# Nanobody variants against a Flavobacteriales ABM domain-containing protein

A phenylalanine in a helix near the target's C-terminus marks the binding site, presenting its ring to the binder's CDR2. The target is an ABM domain-containing protein from Flavobacteriales, and the binder is a 121-residue nanobody. Every structure and binding effect described here is computed, not measured.

Target sequence: MKKILMTTILIFIIALYSCDSNSSKNISDSVFHNNELISMVYMKSNNKTEKEIDDFSDYYQKRMNELEPNVLSWKFFKSQNGQITLLERYIDEAAIFNHIENVSEGKPMEQDFIKFLDHFLIDSIEYYGKTSQDFKDTIETFGFPISYKELISGFSK

Starting nanobody: EVQLVESGGGTVQPGGSLRLSCEVSGTDFDKSAMGWDRQAPGKQRELVATILTNDATFYADSVKGRFAISRDKDKNTVYLEMNNLKPEDTAVYYCDVISSDEATGRRIQSWGQGTQVTVSS

Folding the sequences together gives this model.
Amino acid sequence: MKKILMTTILIFIIALYSCDSNSSKNISDSVFHNNELISMVYMKSNNKTEKEIDDFSDYYQKRMNELEPNVLSWKFFKSQNGQITLLERYIDEAAIFNHIENVSEGKPMEQDFIKFLDHFLIDSIEYYGKTSQDFKDTIETFGFPISYKELISGFSK
Amino acid sequence: EVQLVESGGGTVQPGGSLRLSCEVSGTDFDKSAMGWDRQAPGKQRELVATILTNDATFYADSVKGRFAISRDKDKNTVYLEMNNLKPEDTAVYYCDVISSDEATGRRIQSWGQGTQVTVSS
């Protein structure tokens, strides 16, 4: 059942992604992504040392950069109290669904994701941007505390 | 408070099988993520299998295809079926549970006392 759900998500992601072939060539449109999603992931160490967290964070962001071209940013931050914050930027929802696929069974980042869970205990997630009900239904199955915030206004350079 | 009671460890020959069990109480079983960690002598504890609240499962490469994590919500029990055991699987195995305090929103990880698995000829 779980594998069928992940396969169904993959099919939806492919169909949605294929509709972008006729994108506008306006330079300002290429910098400001109307459907951008920002994720703030609040975490703590899962019984790892600060060095282990630093080393793994560096490894993981490099893997994301190499394997997921529609992920715009992936940054780990730490505070003096030990909280770890991960800032993720995605060009759109399809990019998040592609990330979910890449960590699935048999996909390139499957082992990276279990190591992520071995290093980090996720406390909560905040999403910034316009989210569909399909996205909310999918992400909420993972059981993390989630909040959603819609864009009022902004710019990108 | 979360209570975890592990059982099912023991000594087996290479190629043998064991089933570990972990009975969970003191938390909402259905809303908790669960896993099995192991620690061999002189090595760091590693997560070897996990089952998320949506029943998605993930396995360390060293055990994938040989180990299977599952849970029985009626018995509040999480299992690790271990097949084709190898000497390198020798370790203390710990059940872990990640739950949330609804009042505070904090995520809390709990471990059991561990159960020894020894694979030797």
């Amino acid at each position: 059942m779980k594998k069928i759900l992940m396969t169904t998500i993959l099919i939806f992601i492919i169909a949605l992604y294929s509709c972008d072939s006729n994108s506008s060539k306006n330079i300002s449109d290429s910098v400001f992504h109307n459907n951008e999603l920002i994720s703030m992931v609040y975490m703590k160490s899962n019984n790892k040392t600060e060095k282990e967290i630093d080393d793994f964070s560096d490894y993981y962001q490099k893997r994301m950069n190499e394997l997921e071209p529609n992920v715009l940013s992936w940054k780990f931050f730490k505070s003096q109290n030990g909280q770890i914050t991960l800032l993720e930027r995605y060009i759109d929802e399809a990019a998040i669904f592609n990330h979910i696929e890449n960590v699935s069974e048999g996909k390139p980042m499957e082992q990276d994701f279990i190591k992520f869970l071995d290093h980090f205990l996720i406390d909560s997630i905040e999403y910034y941007g316009k989210t569909s009900q399909d996205f909310k239904d999918t992400i909420e199955t993972f059981g993390f505390p989630i909040s959603y915030k819609e864009l009022i206004s902004g710019f990108s350079k | 408070e979360v209570q975890l009671v592990e059982s099912g460890g023991g000594t087996v020959q290479p190629g043998g099988s064991l089933r570990l069990s972990c009975e969970v109480s003191g938390t909402d079983f259905d809303k908790s993520a669960m896993g099995w960690d192991r620690q061999a002598p002189g090595k760091q504890r590693e997560l070897v299998a996990t089952i998320l609240t949506n029943d998605a499962t993930f396995y360390a490469d060293s055990v994938k295809g040989r180990f299977a994590i599952s849970r029985d919500k009626d018995k509040n029990t999480v299992y690790l079926e271990m097949n084709n055991l190898k000497p390198e699987d020798t370790a203390v195995y710990y059940c872990d549970v990640i739950s949330s305090d609804e009042a505070t929103g904090r995520r809390i990880q709990s471990w059991g006392q561990g159960t020894q698995v020894t694979v030797s000829s």

Numbering is sequential along each chain and follows no antibody scheme. In the starting model, binder L52, T53 and N54 gather around that phenylalanine, target F142. Binder L47 and F58 lie against a helical patch formed by target F113, I114 and L117, while CDR3 meets the strand at target L121 to D123. All changes are in the binder, and each variant is built on and compared with the incumbent, the best design so far.

(1) When L52->D is introduced into the starting design, predicted binding is greatly weakened. In CDR2, L52 rests against target F142, whereas the aspartate variant cannot be placed reliably on the target. A carboxylate is costly to strip of water and probably a poor partner for the nonpolar ring. The change is dropped.

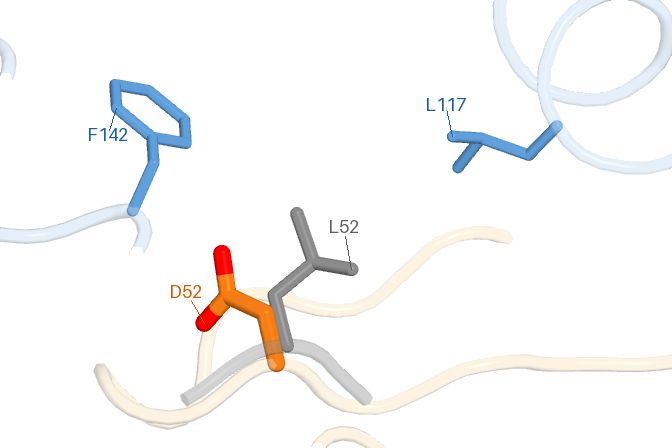
L52->D overlaid on the earlier pose, with the old side chain gray, the new one orange, and target L117 and F142 blue. Only one of the repeated predictions is pictured each time, with dashes for its possible hydrogen bonds; only those that persist from model to model count as bonds in the text.

(2) Together, N54->Y, F58->W and Y59->V are predicted to render the binder far less potent than the incumbent. Among these CDR2 residues, N54 hydrogen-bonds to target T141, F58 contacts target F113 and I114, and the Y59 backbone bonds to target Q111. The variant has no dependable pose and is set aside. The larger rings may crowd the interface, but no single change can be blamed.

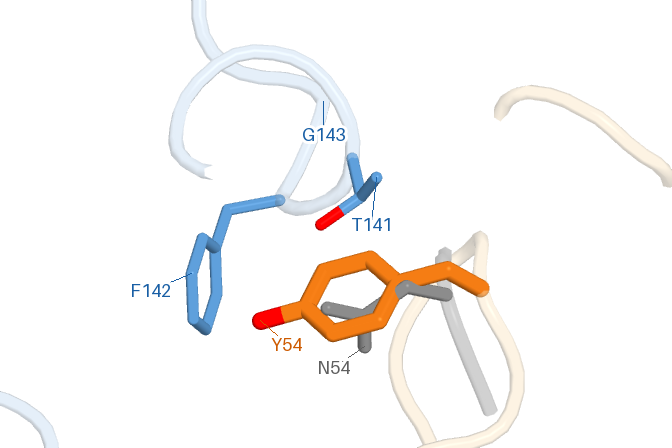
N54->Y superimposed on the earlier pose, beside target T141, F142 and G143.

(3) The F58->Y variant shows sharply reduced predicted binding. Binder F58 sits against target F113 and I114, and adding just a hydroxyl leaves the model without a credible complex. This hydrophobic patch may lack either the room or a hydrogen-bonding partner for a polar tip. The incumbent keeps its phenylalanine.

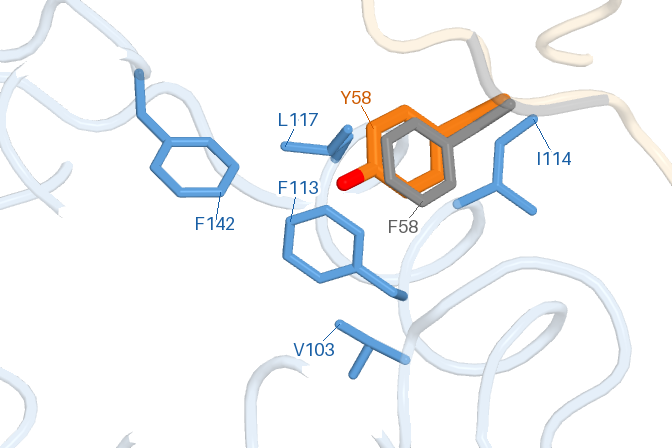
F58->Y on the earlier pose, among target V103, F113, I114, L117 and F142.

(4) When T50->F, A56->Y and R107->E are introduced together, modelled binding is much weaker. In the incumbent's CDR2, T50 only grazes target L117 and A56 has no lasting contact. In CDR3, R107 hydrogen-bonds to target K44 and I122 and lies against target D123 and F144. No clear binding mode emerges for the variant, which is discarded. Repulsion between the glutamate and target D123 is one possible cause, and the added aromatic bulk is another.

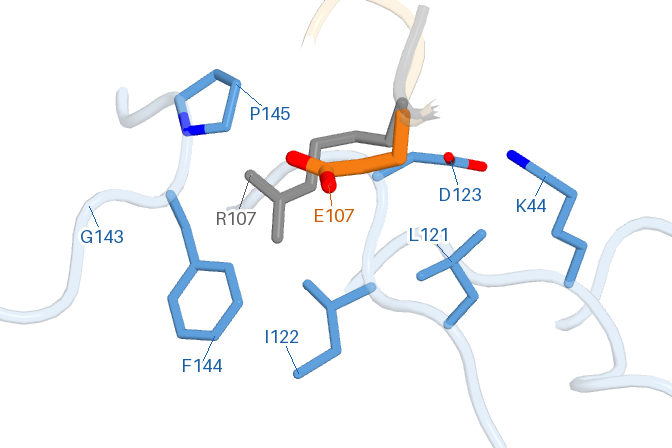
R107->E overlaid on the earlier pose, near target K44, I122, D123 and F144.

(5) N54->P is expected to leave the binder far less potent than the incumbent. Binder N54 touches target T141 and F142 and hydrogen-bonds to the threonine, including a link between the two backbones. The proline variant finds no reliable placement and is not retained. Proline lacks both a backbone NH and a polar side chain, so it probably cannot reproduce this bonding.

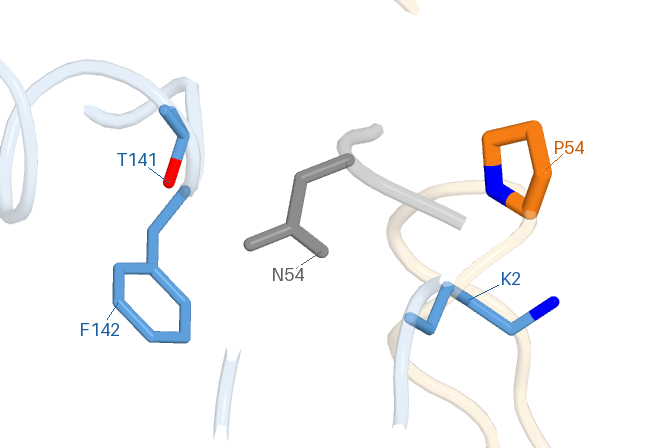
N54->P on the earlier pose, with target K2, T141 and F142.

(6) The A56->M variant shows improved predicted binding. Alanine at this CDR2 position makes no consistent contact, but methionine reaches target F142, joining binder L52 on that residue. A long, flexible, nonpolar side chain can adapt to an aromatic ring, and the extra buried surface is the likely source of the gain. This variant becomes the incumbent.

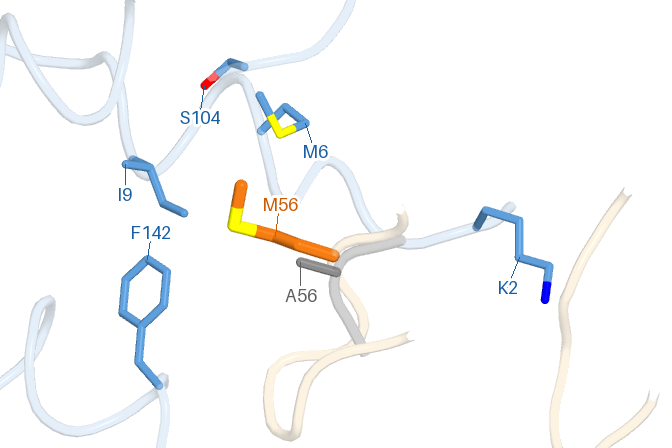
A56->M with target S104 and F142, along with target K2, M6 and I9.

(7) When S100->I is introduced into the incumbent, computed binding improves. Neither serine nor isoleucine at this CDR3 position holds a steady contact in this comparison, so direct contacts do not explain the result. Binder R107 does gain packing against target P145, which suggests an indirect effect on the shape of the loop. I100 is carried forward with M56.

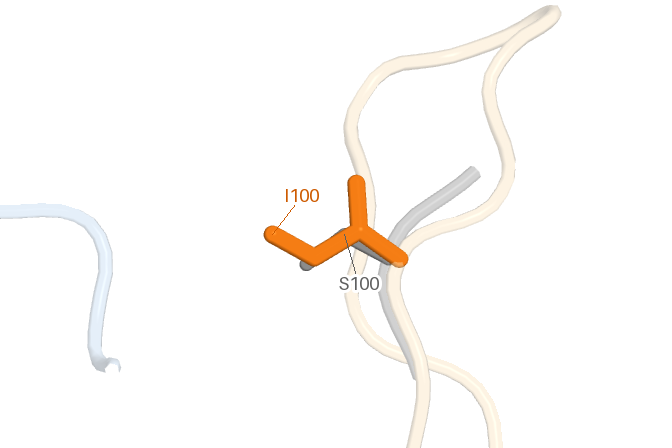
S100->I, with no target residue near enough to be drawn.

(8) Q109->R is predicted to make the binder much less potent than the incumbent. In CDR3, Q109 merely brushes target N46, N47 and L121. Arginine packs against target N46 and hydrogen-bonds both to it and to the backbone of target L117. These added contacts do not account for the loss, and they show that more hydrogen bonds need not mean a better design. Q109 stays.

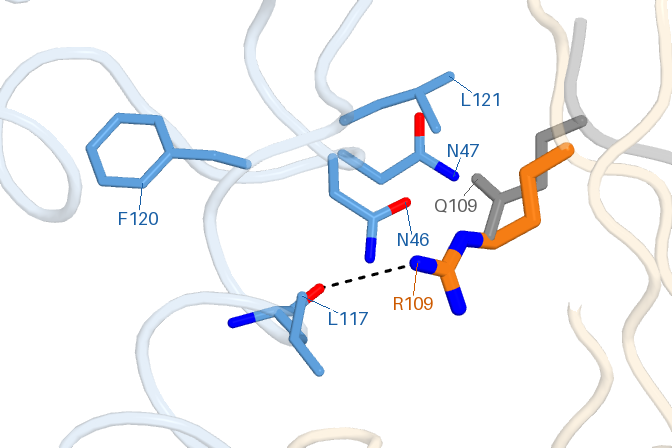
Q109->R beside target N46, N47, L117, F120 and L121.

(9) The N54->R variant shows greatly reduced binding in the model. Asparagine's hydrogen bonds to target T141 give way to a complex too uncertain to interpret. Arginine can also donate hydrogen bonds, but its length and charge probably suit this close approach poorly. The incumbent is unchanged.

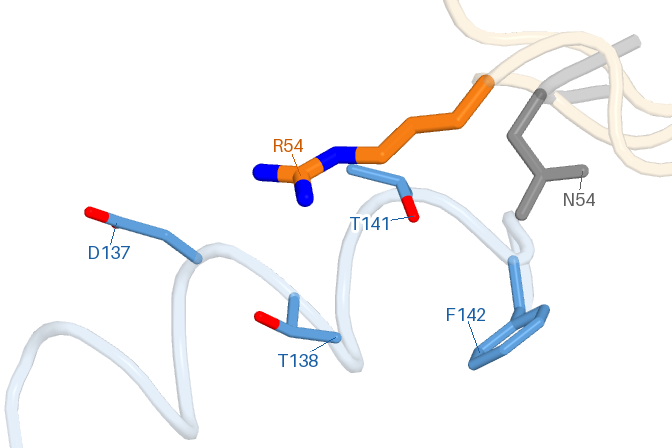
N54->R near target D137, T138, T141 and F142.

(10) When T53->L, F58->L and R107->Y are combined, predicted binding falls steeply. Binder L53 lies against target F142 and G143 but loses threonine's hydrogen bonds to the target backbone at T141 to G143. Binder L58 keeps the contacts with target F113 and I114. Binder Y107 packs much as arginine does, but bonds to the backbone of target G143 instead of I122. The altered bonding at positions 53 and 107 is a plausible cause, though the effects cannot be separated here. None of the three is kept.

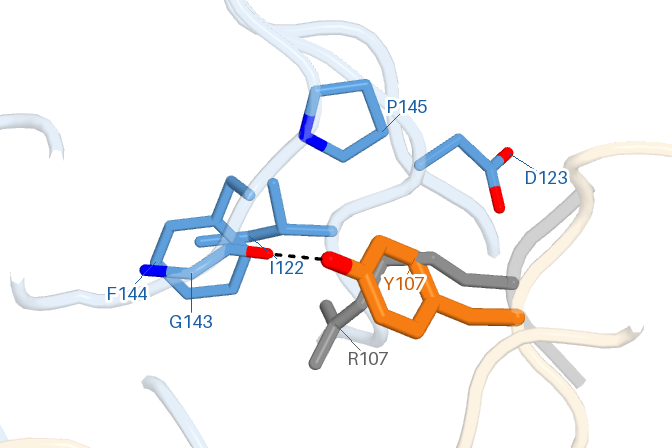
R107->Y in the triple variant, with target I122, D123, G143, F144 and P145.

(11) R107->Y alone is predicted to render the binder far less potent than the incumbent. Arginine bonds to the backbone of target I122 and lies along target D123, F144 and P145, while the tyrosine variant has no trustworthy pose. A rigid ring may fit badly beside the target strand. The change is rejected, and it could be enough to explain the loss in variant 10.

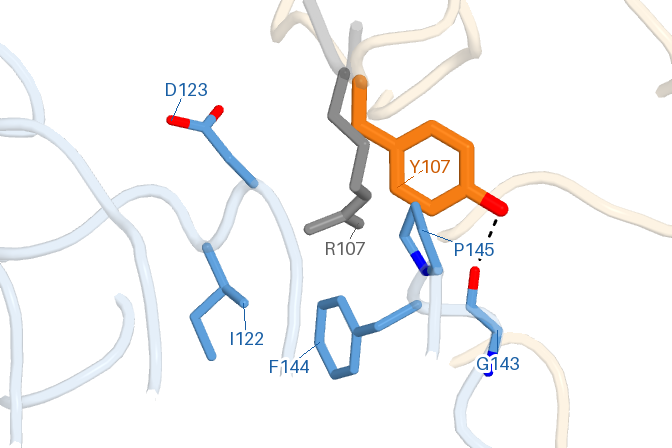
R107->Y as a single change, with target I122, D123, G143, F144 and P145.

(12) The I98->V variant shows essentially unchanged predicted binding. Either side chain at this CDR3 position rests on target L121. Valine is one carbon smaller but still branched and nonpolar, which appears sufficient for the contact. With no clear gain, the incumbent retains I98.

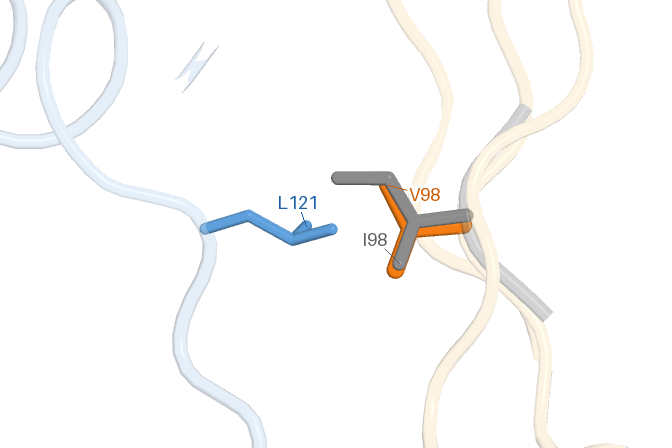
I98->V next to target L121.

(13) When L52->I, N54->L and F58->V enter the incumbent together, computed binding is severely weakened. The original residues engage target F142, T141 and the F113 and I114 pair, respectively, but the variant's position on the target is unresolved. Leucine cannot make asparagine's side-chain hydrogen bonds, and the earlier losses at position 54 make that change a reasonable suspect. The other two may also contribute, and all are dropped.

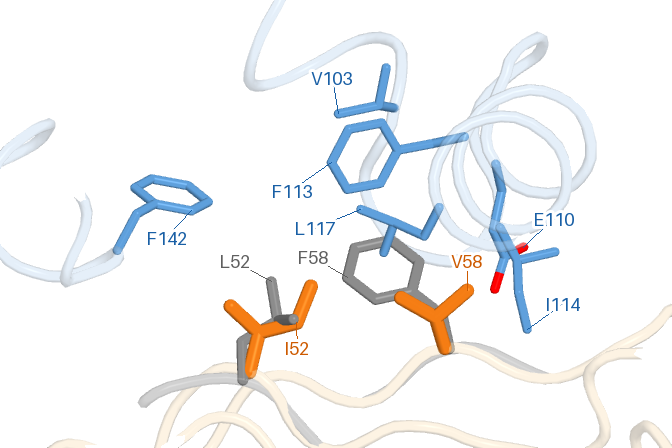
F58->V and L52->I on the earlier pose, with target V103, E110, F113, I114, L117 and F142.

(14) Y59->L is expected to leave the binder about as potent as the incumbent. This CDR2 residue hydrogen-bonds to target Q111 through its backbone both before and after the change, which probably explains the tolerance. Binder D61 gains a hydrogen bond to target Q111 without evident benefit. Y59 is retained.

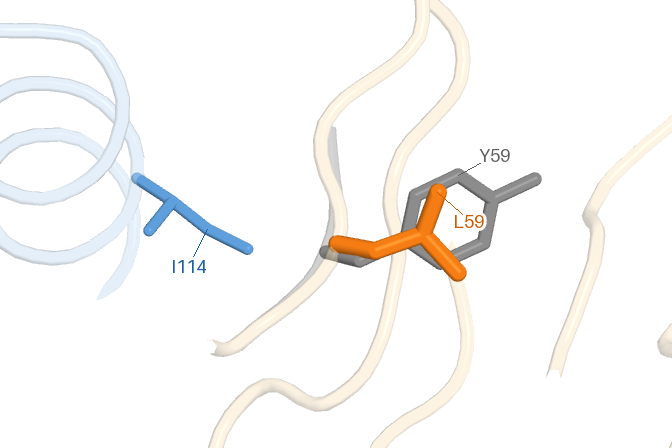
Y59->L near target I114.

(15) The N54->H variant shows much weaker predicted binding. Where asparagine is hydrogen-bonded to target T141, histidine yields no well-defined complex. Its ring offers both a donor and an acceptor, so polarity alone seems insufficient, and the size and geometry of the amide probably matter. N54 remains.

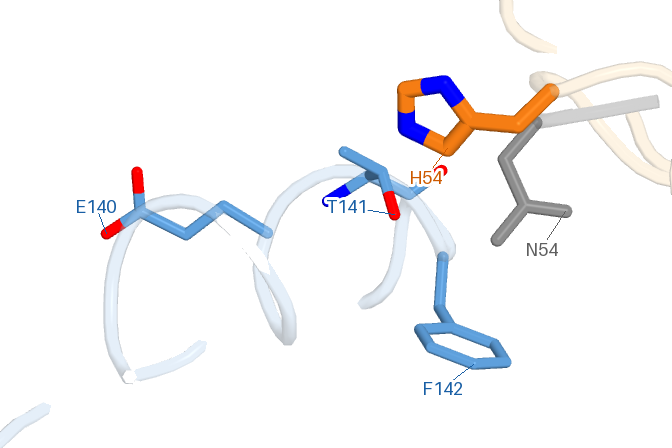
N54->H beside target E140, T141 and F142.

(16) When F58->L, R106->L and R107->S are introduced together, predicted binding improves. Binder L58 preserves the packing against target F113 and I114 and adds target S104. In CDR3, L106 settles against target D123, where R106 has no stable contact. Binder S107 gives up arginine's packing on target D123, F144 and P145, but keeps a hydrogen bond to the target I122 backbone and uses its own backbone to bond with target K44 and D123. Elsewhere, binder T50 gains contact with target I114, and binder T57 and Y59 engage target E105. The small serine may let CDR3 lie closer to the strand, although the gain cannot be assigned to any one change. All three pass into the new incumbent.

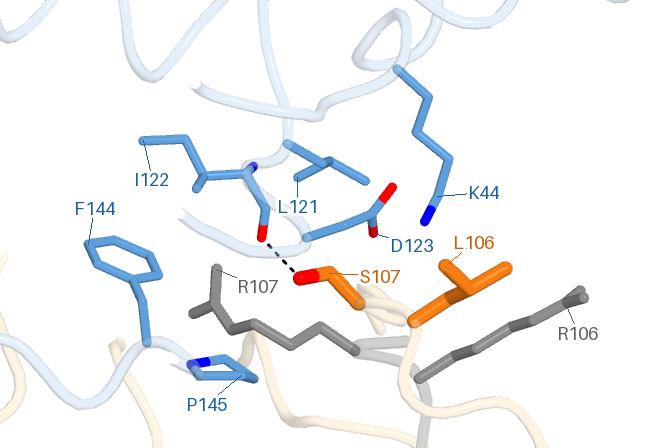
R107->S and R106->L with target K44, L121, I122, D123, F144 and P145.

(17) Q109->R is predicted to leave the binder about as potent as the new incumbent. Glutamine now packs against target L121. Arginine keeps that contact and again hydrogen-bonds to target N46 and the backbone of target L117. The contrast with variant 8 suggests that the cost of this change depends on its surroundings, perhaps the altered CDR3. It is not adopted.

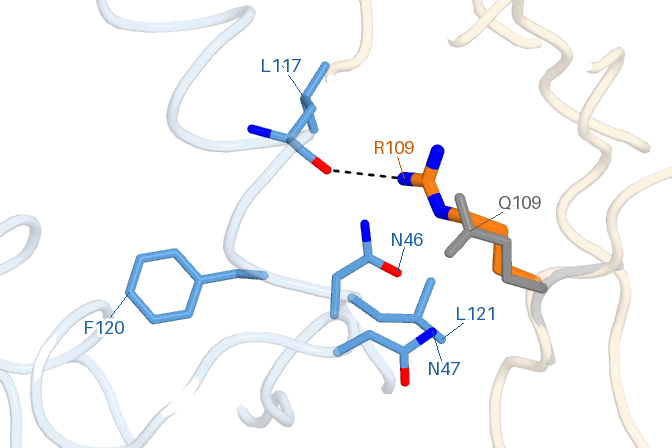
Q109->R among target N46, N47, L117, F120 and L121.

The best design overall is variant 16, which carries A56->M, F58->L, S100->I, R106->L and R107->S. It is predicted to bind far better than the starting nanobody, and its interface is modelled with confidence.

Final nanobody: EVQLVESGGGTVQPGGSLRLSCEVSGTDFDKSAMGWDRQAPGKQRELVATILTNDMTLYADSVKGRFAISRDKDKNTVYLEMNNLKPEDTAVYYCDVISIDEATGLSIQSWGQGTQVTVSS

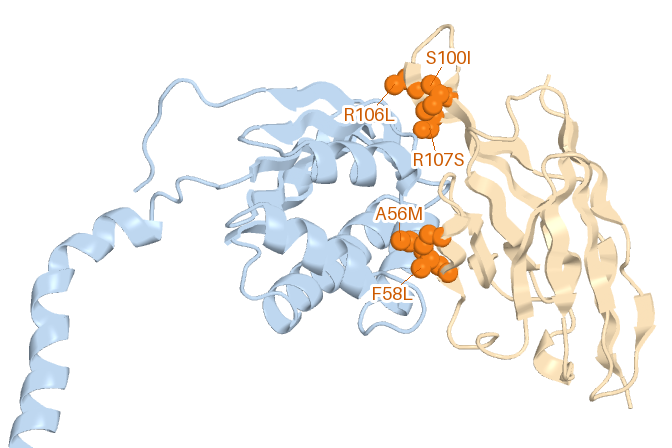
The final complex, with the target pale blue, the binder pale orange and the side chains that differ from the start as orange spheres.

Against this target, the predictions favor nonpolar side chains on the two helical patches. Binder L52 and M56 cover target F142, while binder L47 and a leucine or phenylalanine at position 58 cover the surface around target I114. Beside the first patch, the compact polar residues T53 and N54 of the binder hydrogen-bond around target T141, and every replacement tried for N54 accompanies a large predicted loss. In the final model the framework adds salt bridges from R45 to target D118 and from K64 to target E105 and E110, although no variant tests them.

In CDR3, the predictions favor isoleucine or valine at position 98, against target L121, and isoleucine at 100, which touches target P145 in the final model. Leucine at 106 and serine at 107 suit the target strand, with the caveat that they are assessed only together with L58. Binder position 59 tolerates leucine, and arginine at 109 is neutral at best. The changes to avoid are aspartate at 52, replacement of the asparagine at 54, and tyrosine at either 58 or 107.